User: The target is a DUF2325 domain-containing protein from Flexistipes, possibly just one domain of it, and the binder is a nanobody.

Target: MNVYILGGLKRLEKEYKKVGRKHGCKTRVLNTHCTNCNKCLKDSDAVIFMVDNASHKMVQSAKQTCKKNNIPMIFTDKASVNSLDSLISCMASRKNNPAACSI

Starting nanobody: QVQLVESGGGLVQAGGSLRLSCAASGNIDNILSMGWYRQTPGSQRELVATINTLFKNAAGNTNYVDSVKGRFTISGDNAKNTVYLQMSSLKPEDTAVYYCNLLRYGARSGGLYDYWGQGTQVTVSS

Computed backbone of the complex, before any changes:
């Protein structure tokens, strides 16, 4: 399962990837230096947009690509490792049990 | 803010089939999963089937309770925010009220929000 992260904090990129591996996901962090990010997005199963840590142009371009290719999108104002861990945990198939994802 | 409308329940003979539908409307951004639960009087609501709506290929992320594996199939149409439950080889013990569930992620709160439909009765006669 390929989960791509658009934006986020560069200093946390290694921690984001660790969270992905913990939940059996391949994660790729796409930020300001990816000139071909839209081509990369086509291979994703889902994209997490960390909107407060991504450029407006990058977000809008990626949204259009995801819509065109029917790629699920999740938007978050959070960029912390703990918030990502909770989100990916609920995205994984065996964590779709309501008891595992509810308060 | 989220509305779920179930349809497709009814009375059917044992061995028969039904197809349930659930359409979501309203504030439906950030859907993590949709699914079906069932409940009989005096019992807790039981998970029947879930689909993780976050994946491009819905077939890759389904979960079923053991008692319905091979008989029930959950599917989704992400463009319509709709989930279906195809029920086959129905048994009297499948008799219950079936509830649609939607799990949503709050972008600002980081919280998880469950939404439930009103339920649709499925009755399987012997």
């Amino acid at each position: 399962m390929n989960v791509y992260i658009l934006g986020g904090l560069k200093r946390l990129e290694k921690e984001y990837k660790k969270v992905g591996r913990k939940h059996g996901c391949k994660t790729r962090v796409l930020n300001t230096h990816c000139t071909n990010c839209n081509k990369c997005l086509k291979d994703s199963d889902a994209v997490i947009f960390m909107v407060d840590n991504a450029s407006h142009k990058m977000v809008q371009s990626a949204k259009q690509t995801c819509k065109k290719n029917n790629i699920p999108m999740i938007f978050t104002d959070k960029a912390s490792v703990n918030s990502l861990d909770s989100l990916i945990s609920c995205m994984a198939s065996r964590k779709n049990n309501p008891a595992a994802c509810s308060i | 803010q989220v509305q779920l409308v179930e349809s497709g329940g009814g009375l059917v003979q044992a061995g028969g089939s039904l197809r349930l539908s659930c359409a979501a409307s309203g504030n439906i951004d950030n859907i993590l999963s949709m699914g079906w639960y069932r409940q009989t009087p005096g019992s807790q609501r039981e998970l029947v089937a879930t689909i993780n709506t976050l994946f491009k290929n819905a077939a890759g992320n389904t979960n079923y309770v053991d008692s319905v594996k091979g008989r029930f199939t959950i599917s989704g149409d992400n463009a319509k925010n709709t989930v279906y439950l195809q029920m086959s080889s129905l048994k009297p013990e499948d008799t219950a009220v079936y509830y649609c569930n939607l799990l949503r992620y709050g972008a600002r709160s980081g919280g998880l929000y469950d939404y439930w439909g009103q339920g649709t009765q499925v009755t399987v006669s012997s």

What is the site like?

Expert: It spans the target's strand from M73 to T76, a helix bearing L87, C90 and R94, and nearby loops. Numbering is sequential along each chain, not an antibody scheme. Mutated positions are the binder's, and the residues they contact are the target's. All structures and outcomes are model predictions, so experiments might disagree.

User: Is the target held more firmly with F to M at position 55, L to F at 103 and 112, and S to D at 109?

Expert: Yes, more firmly, by prediction. Binder L103 packs only on C101, whereas phenylalanine also reaches C90, R94 and S102. F112 lies against S86, L87 and C90. The broad rings plausibly cover the helix better. This candidate becomes the best design so far.

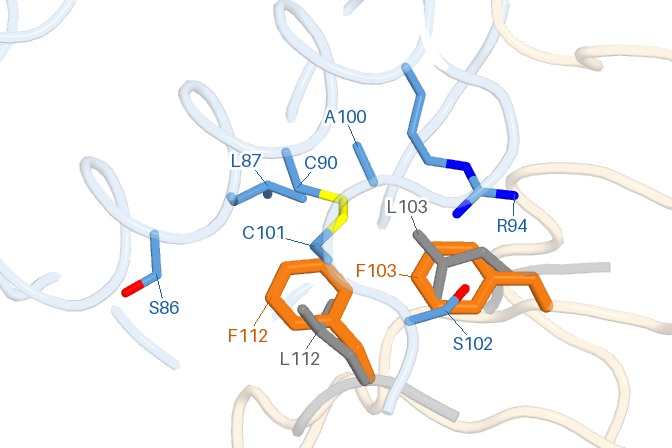
L to F at positions 103 and 112 near target L87, C90 and C101, with old side chains gray, new ones orange and the target blue. Throughout, dashed lines are the polar contacts of just the one model drawn; the description keeps to bonds found in a majority of the models.

User: Do N to S at position 30, Y to G at 105 and D to T at 114 hurt or help?

Expert: They hurt predicted binding and are dropped. Glycine loses the tyrosine's packing on I74, T76 and L87, and binder S30 hydrogen-bonds to the backbone of M73 instead of F75. The pose shifts, perhaps because its grip on the strand loosens.

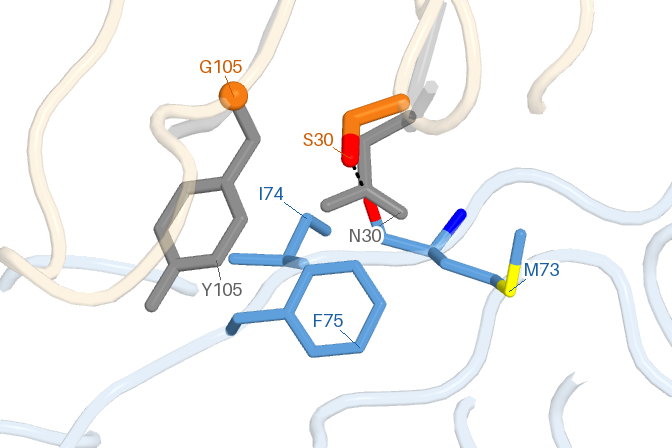
Y to G at 105 and N to S at 30 near target I74 and F75, with the old binder overlaid on the new pose.

User: Suppose we have N to L at position 52, L to A at 54 and M to V at 55. Is the binder poorer?

Expert: No, it is predicted to be better, and all three carry forward. Binder L52 packs on K95, which asparagine only grazed, and V55 meets M1. A54 gives up packing, but smaller side chains may let the loop settle, as binder K56 gains a backbone hydrogen bond with D45.

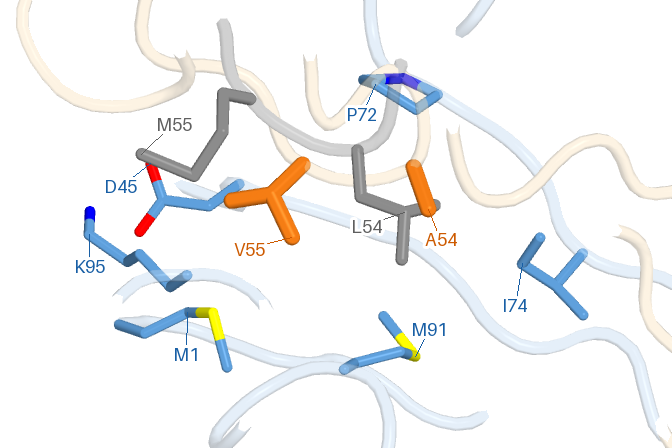
L to A at 54 and M to V at 55 near target M1, D45 and I74.

User: Where does a candidate land with T to S at position 50, Y to F at 105, R to A at 108 and F to T at 112?

Expert: Below the best design so far in the predictions. Without a hydroxyl, binder F105 loses the hydrogen bond to T76 and packs only on L87. T112 seems too small to cover the helix.

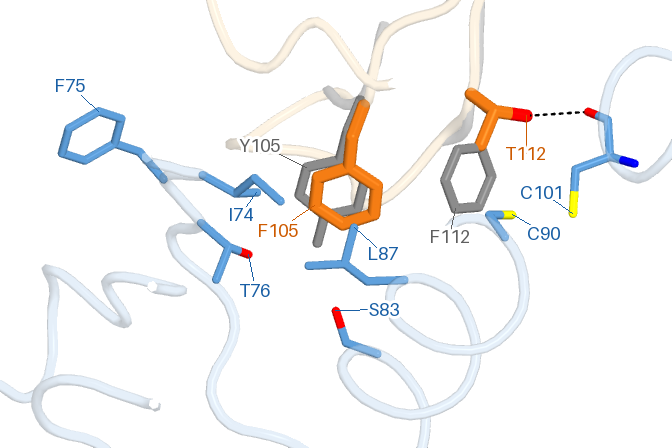
Y to F at 105 and F to T at 112 near target T76, L87 and C90.

User: Is binding tighter or looser with L to Y at position 32, F to I at 103, F to M at 112 and D to S at 114?

Expert: Neither, by prediction, so the best design so far stands. Binder Y32 trades I74 for the helix, while I103 leaves the helix for P98 and A99. Flexible M112 retains L87 and C90. Gains and losses may cancel.

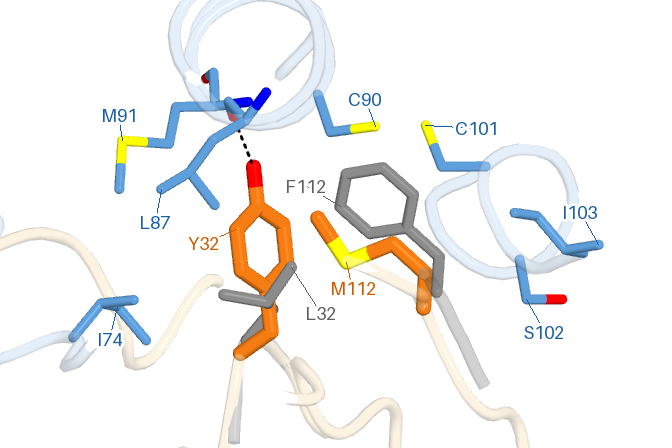
F to M at 112 and L to Y at 32 near target L87, C90 and M91.

User: Does the grip strengthen with S to V at position 33, F to Y at 103, D to S at 109 and G to P at 110?

Expert: No, the modelled grip weakens. Valine cannot make serine's hydrogen bond to R94, and binder Y103 leaves C90, R94 and C101 for P98. The unchanged binder Y105 also loses I74 and T76.

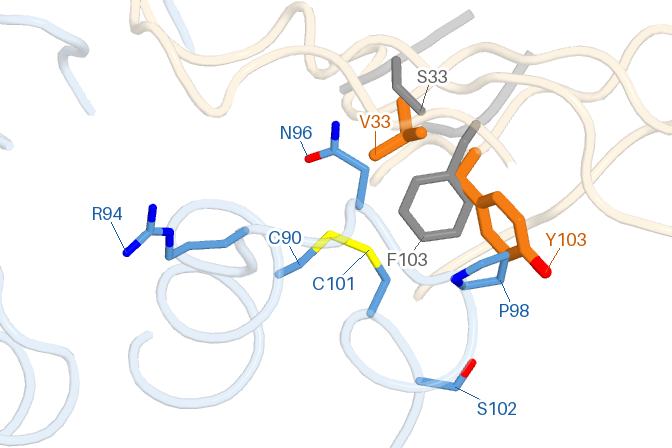
F to Y at 103 and S to V at 33 near target R94, P98 and C101.

User: Do S to Q at position 33, T to Y at 50, K to R at 56 and A to S at 58 hurt or help?

Expert: They help predicted binding, giving a new best design so far. Binder R56 adds hydrogen bonds to the backbone of K42, S44 and N69, Y50 to that of R94 and K95, and Q33 to that of P98. Greater reach and arginine's multiple donors probably suit this exposed backbone. Binder S58 makes no lasting contact.

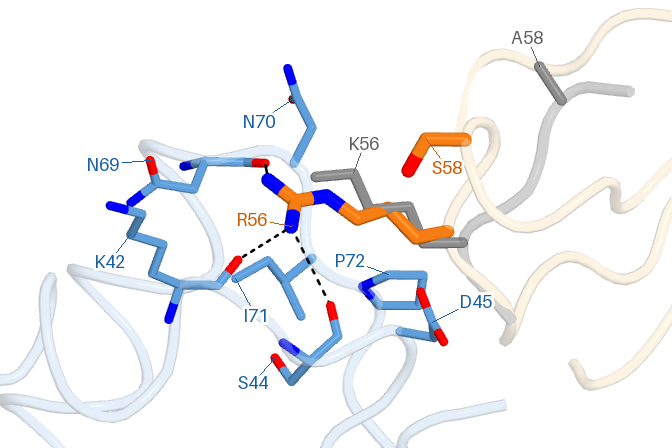
K to R at 56 and A to S at 58 near target K42, S44 and N69.

User: Would N to F at position 30, L to F at 52 and F to L at 103 make a poorer binder?

Expert: Yes, a far poorer one is predicted. Binder F30 cannot replace asparagine's hydrogen bond to the F75 backbone. F52 swaps K95 for M91, and L103 only brushes C90 and C101.

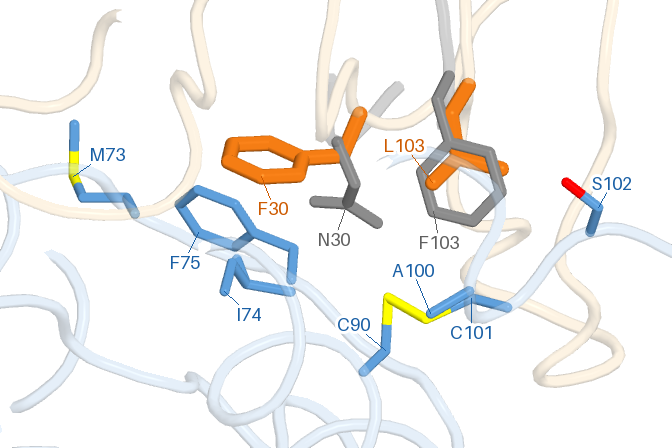
F to L at 103 and N to F at 30 near target F75, C90 and C101.

User: Where do Q to G at position 33, Y to T at 105 and A to Q at 107 place the design?

Expert: Below the best design so far, as modelled. Binder Q107 adds a hydrogen bond to D77, but G33 loses R94 and P98, and T105 appears too short to pack on I74 and L87.

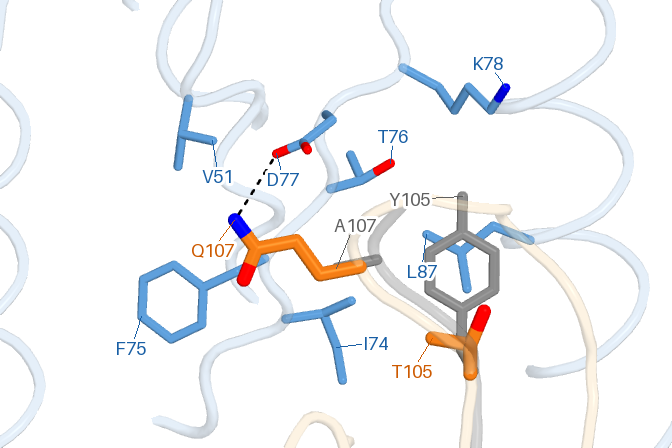
A to Q at 107 and Y to T at 105 near target I74, D77 and L87.

User: Is binding tighter or looser with Y to N at position 50, V to L at 55 and A to K at 107?

Expert: Looser, by prediction, even though binder K107 forms a salt bridge with D77 and L55 packs more widely. The shorter N50 loses tyrosine's backbone hydrogen bonds to R94 and K95, which may outweigh both.

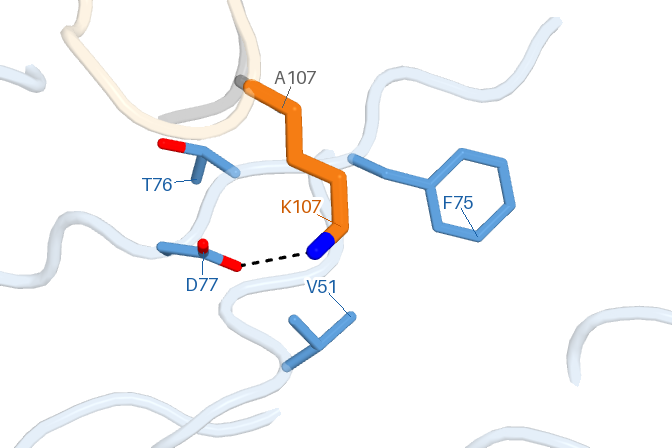
A to K at 107 near target F75, T76 and D77.

User: Is the hold firmer with N to F at position 30, Q to Y at 33 and A to D at 59?

Expert: No, the computed hold is much weaker. Binder F30 packs on the strand but again lacks the F75 hydrogen bond. Y33 loses glutamine's bonds to R94 and P98, and D59 leaves D45, possibly through charge repulsion.

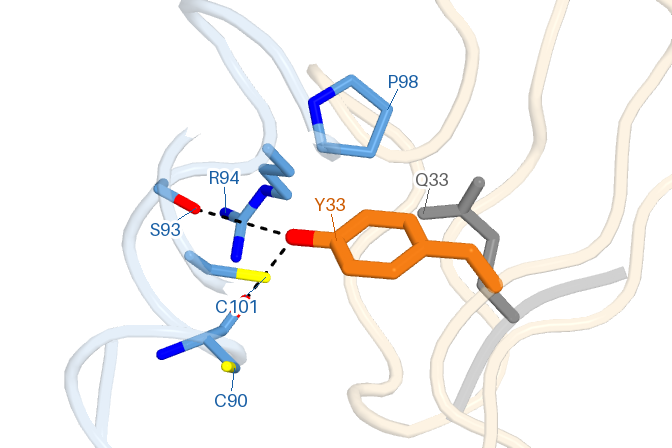
Q to Y at 33 near target C90, R94 and P98.

User: Do Y to T at position 50, V to F at 55 and F to L at 103 hurt or help?

Expert: They hurt predicted binding greatly. Binder T50 loses hold of the target, and L103 only grazes C90. F55 reaches beyond M1 to V3, D45, A46 and M91, but its bulk may displace the loop.

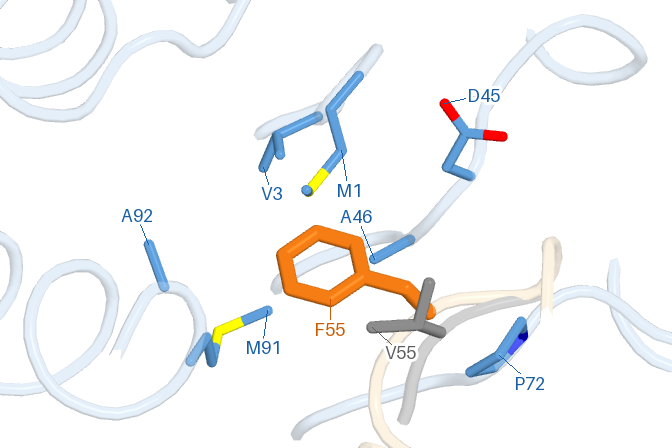
V to F at 55 near target M1, D45 and M91.

User: Suppose we have Y to K at position 50, V to E at 55, F to Q at 103 and A to M at 107. Is the binder poorer?

Expert: Yes, far poorer in the model. Binder K50 keeps P98 but loses the backbone bonds, and polar Q103 leaves the helix. E55 puts a charge against nonpolar M1. M107's added packing on the strand does not rescue the candidate.

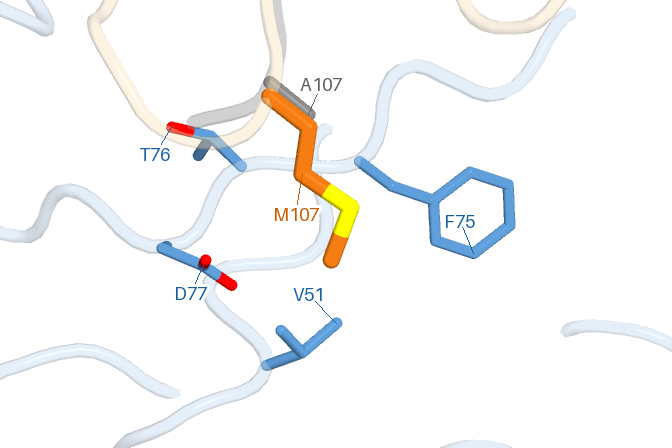
A to M at 107 near target F75, T76 and D77.

User: Where does a candidate land with L to M at position 32, Y to H at 50, Y to F at 105 and A to H at 107?

Expert: Below the best design so far, by prediction. Binder M32 trades I74 for L87. F105 keeps its packing but lacks the T76 hydrogen bond, and H50 loses the bonds to R94 and K95, suggesting both tyrosine hydroxyls matter.

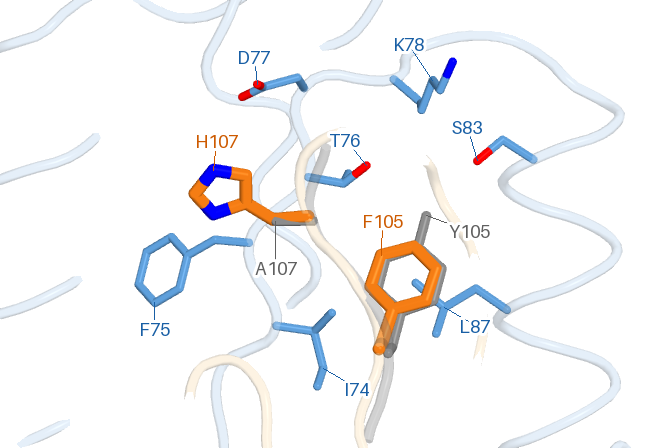
Y to F at 105 and A to H at 107 near target T76, D77 and L87.

User: Is binding tighter or looser with L to W at position 32, L to N at 52, Y to Q at 105 and A to L at 107?

Expert: Much looser, as computed. Binder W32 and L107 add packing, but the pose shifts, perhaps to fit their bulk. Polar N52 loses R94 and K95, and Q105 retains only a glancing contact with L87.

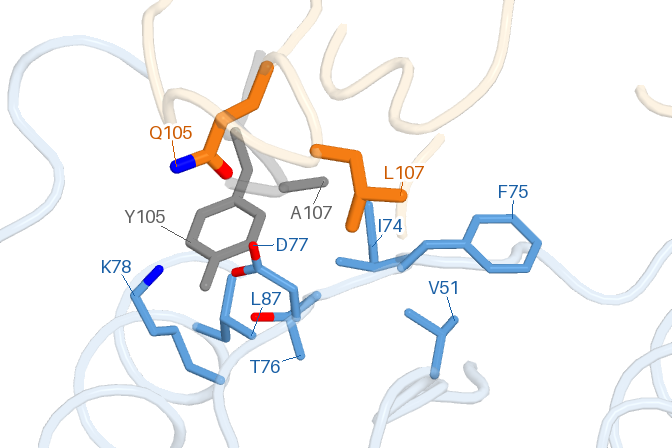
A to L at 107 and Y to Q at 105 near target I74, T76 and L87.

User: Is the target held more firmly with Y to H at position 50, R to W at 56, A to T at 107 and R to K at 108?

Expert: No, far less firmly, by prediction. Binder W56 loses arginine's entire hydrogen-bond network and just brushes P72. H50 keeps only the K95 bond, and K108's new salt bridge with D77 does not compensate.

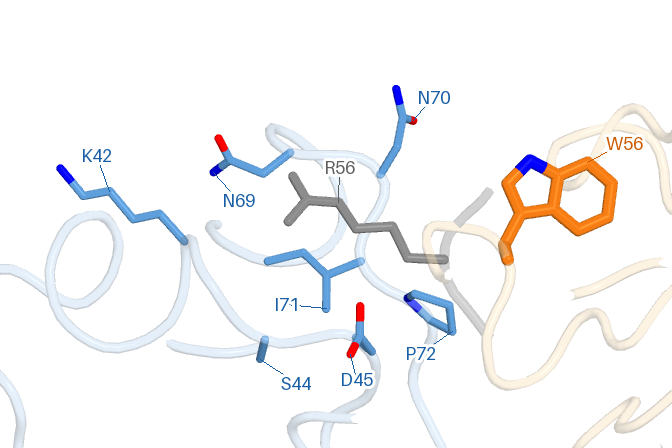
R to W at 56 near target K42, S44 and P72.

User: Do R to K at position 56, F to L at 103, D to S at 109 and D to N at 114 hurt or help?

Expert: Neither, as modelled, so nothing carries forward. Binder K56, still long and positive, retains S44, D45 and I71. L103 keeps only C101, and binder Q33 loses R94 and P98, so those losses can be tolerated. New helix packing by binder L32 may offset them.

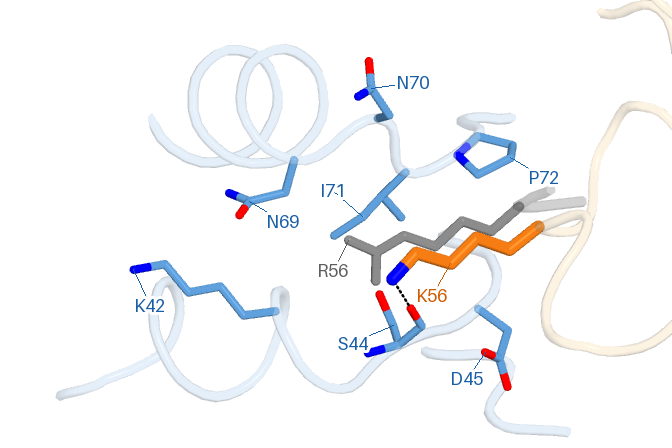
R to K at 56 near target S44, D45 and I71.

User: Would R to I at position 56, F to Q at 103 and R to Y at 108 make a poorer binder?

Expert: Yes, a much poorer one is predicted. Isoleucine's side chain donates no hydrogen bonds, and binder I56 loses contact altogether. Q103 scarcely meets the helix, and the pose shifts, with Y108 resting on D77.

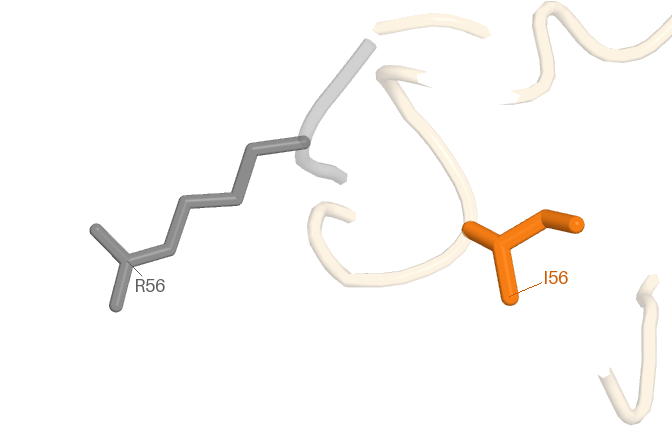
R to I at 56, with the old binder overlaid on the new pose and no target residue close enough to draw.

User: Where do Q to L at position 33, Y to A at 50, F to L at 103 and Y to T at 105 place the design?

Expert: Below the best design so far in the predictions. Binder L33 and A50 pack on K95 but forfeit their predecessors' hydrogen bonds. L103 keeps only R94, and T105 again falls short of I74 and L87.

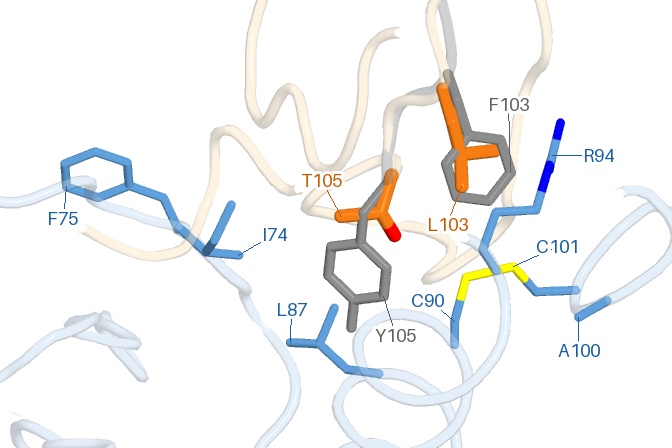
F to L at 103 and Y to T at 105 near target I74, L87 and R94.

User: Which design is best overall, and what does this target want?

Expert: The candidate that introduces Q33, Y50, R56 and S58 is best, and is predicted to bind far better than the start.

Final nanobody: QVQLVESGGGLVQAGGSLRLSCAASGNIDNILQMGWYRQTPGSQRELVAYILTAVRNSAGNTNYVDSVKGRFTISGDNAKNTVYLQMSSLKPEDTAVYYCNLFRYGARDGGFYDYWGQGTQVTVSS

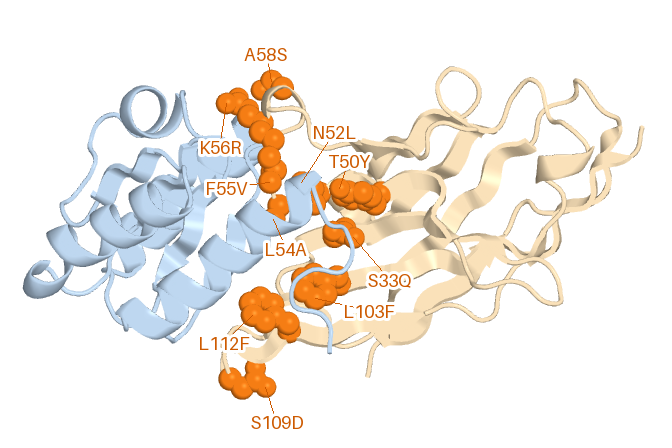
The final complex, with the target pale blue, the binder pale orange and side chains that differ from the start as orange spheres.

Because mutations come in groups, individual roles are inferred. The predictions favor hydrogen bonds to exposed target backbone: binder N30 to F75, Y50 to R94 and K95, and a long, positive residue at 56 beside S44 and D45. They also favor binder Y105, whose ring covers I74 and L87 while it hydrogen-bonds to T76.

Along the target's helix, they favor Q33, L52, F103 and F112 in the binder, though 103 and 112 tolerate some other nonpolar side chains. Binder positions 54, 55 and 107 are best kept small. Avoid replacing either tyrosine, putting phenylalanine at 30 or a hydrophobic residue at 56, or sacrificing those anchors for extra packing or a salt bridge with target D77.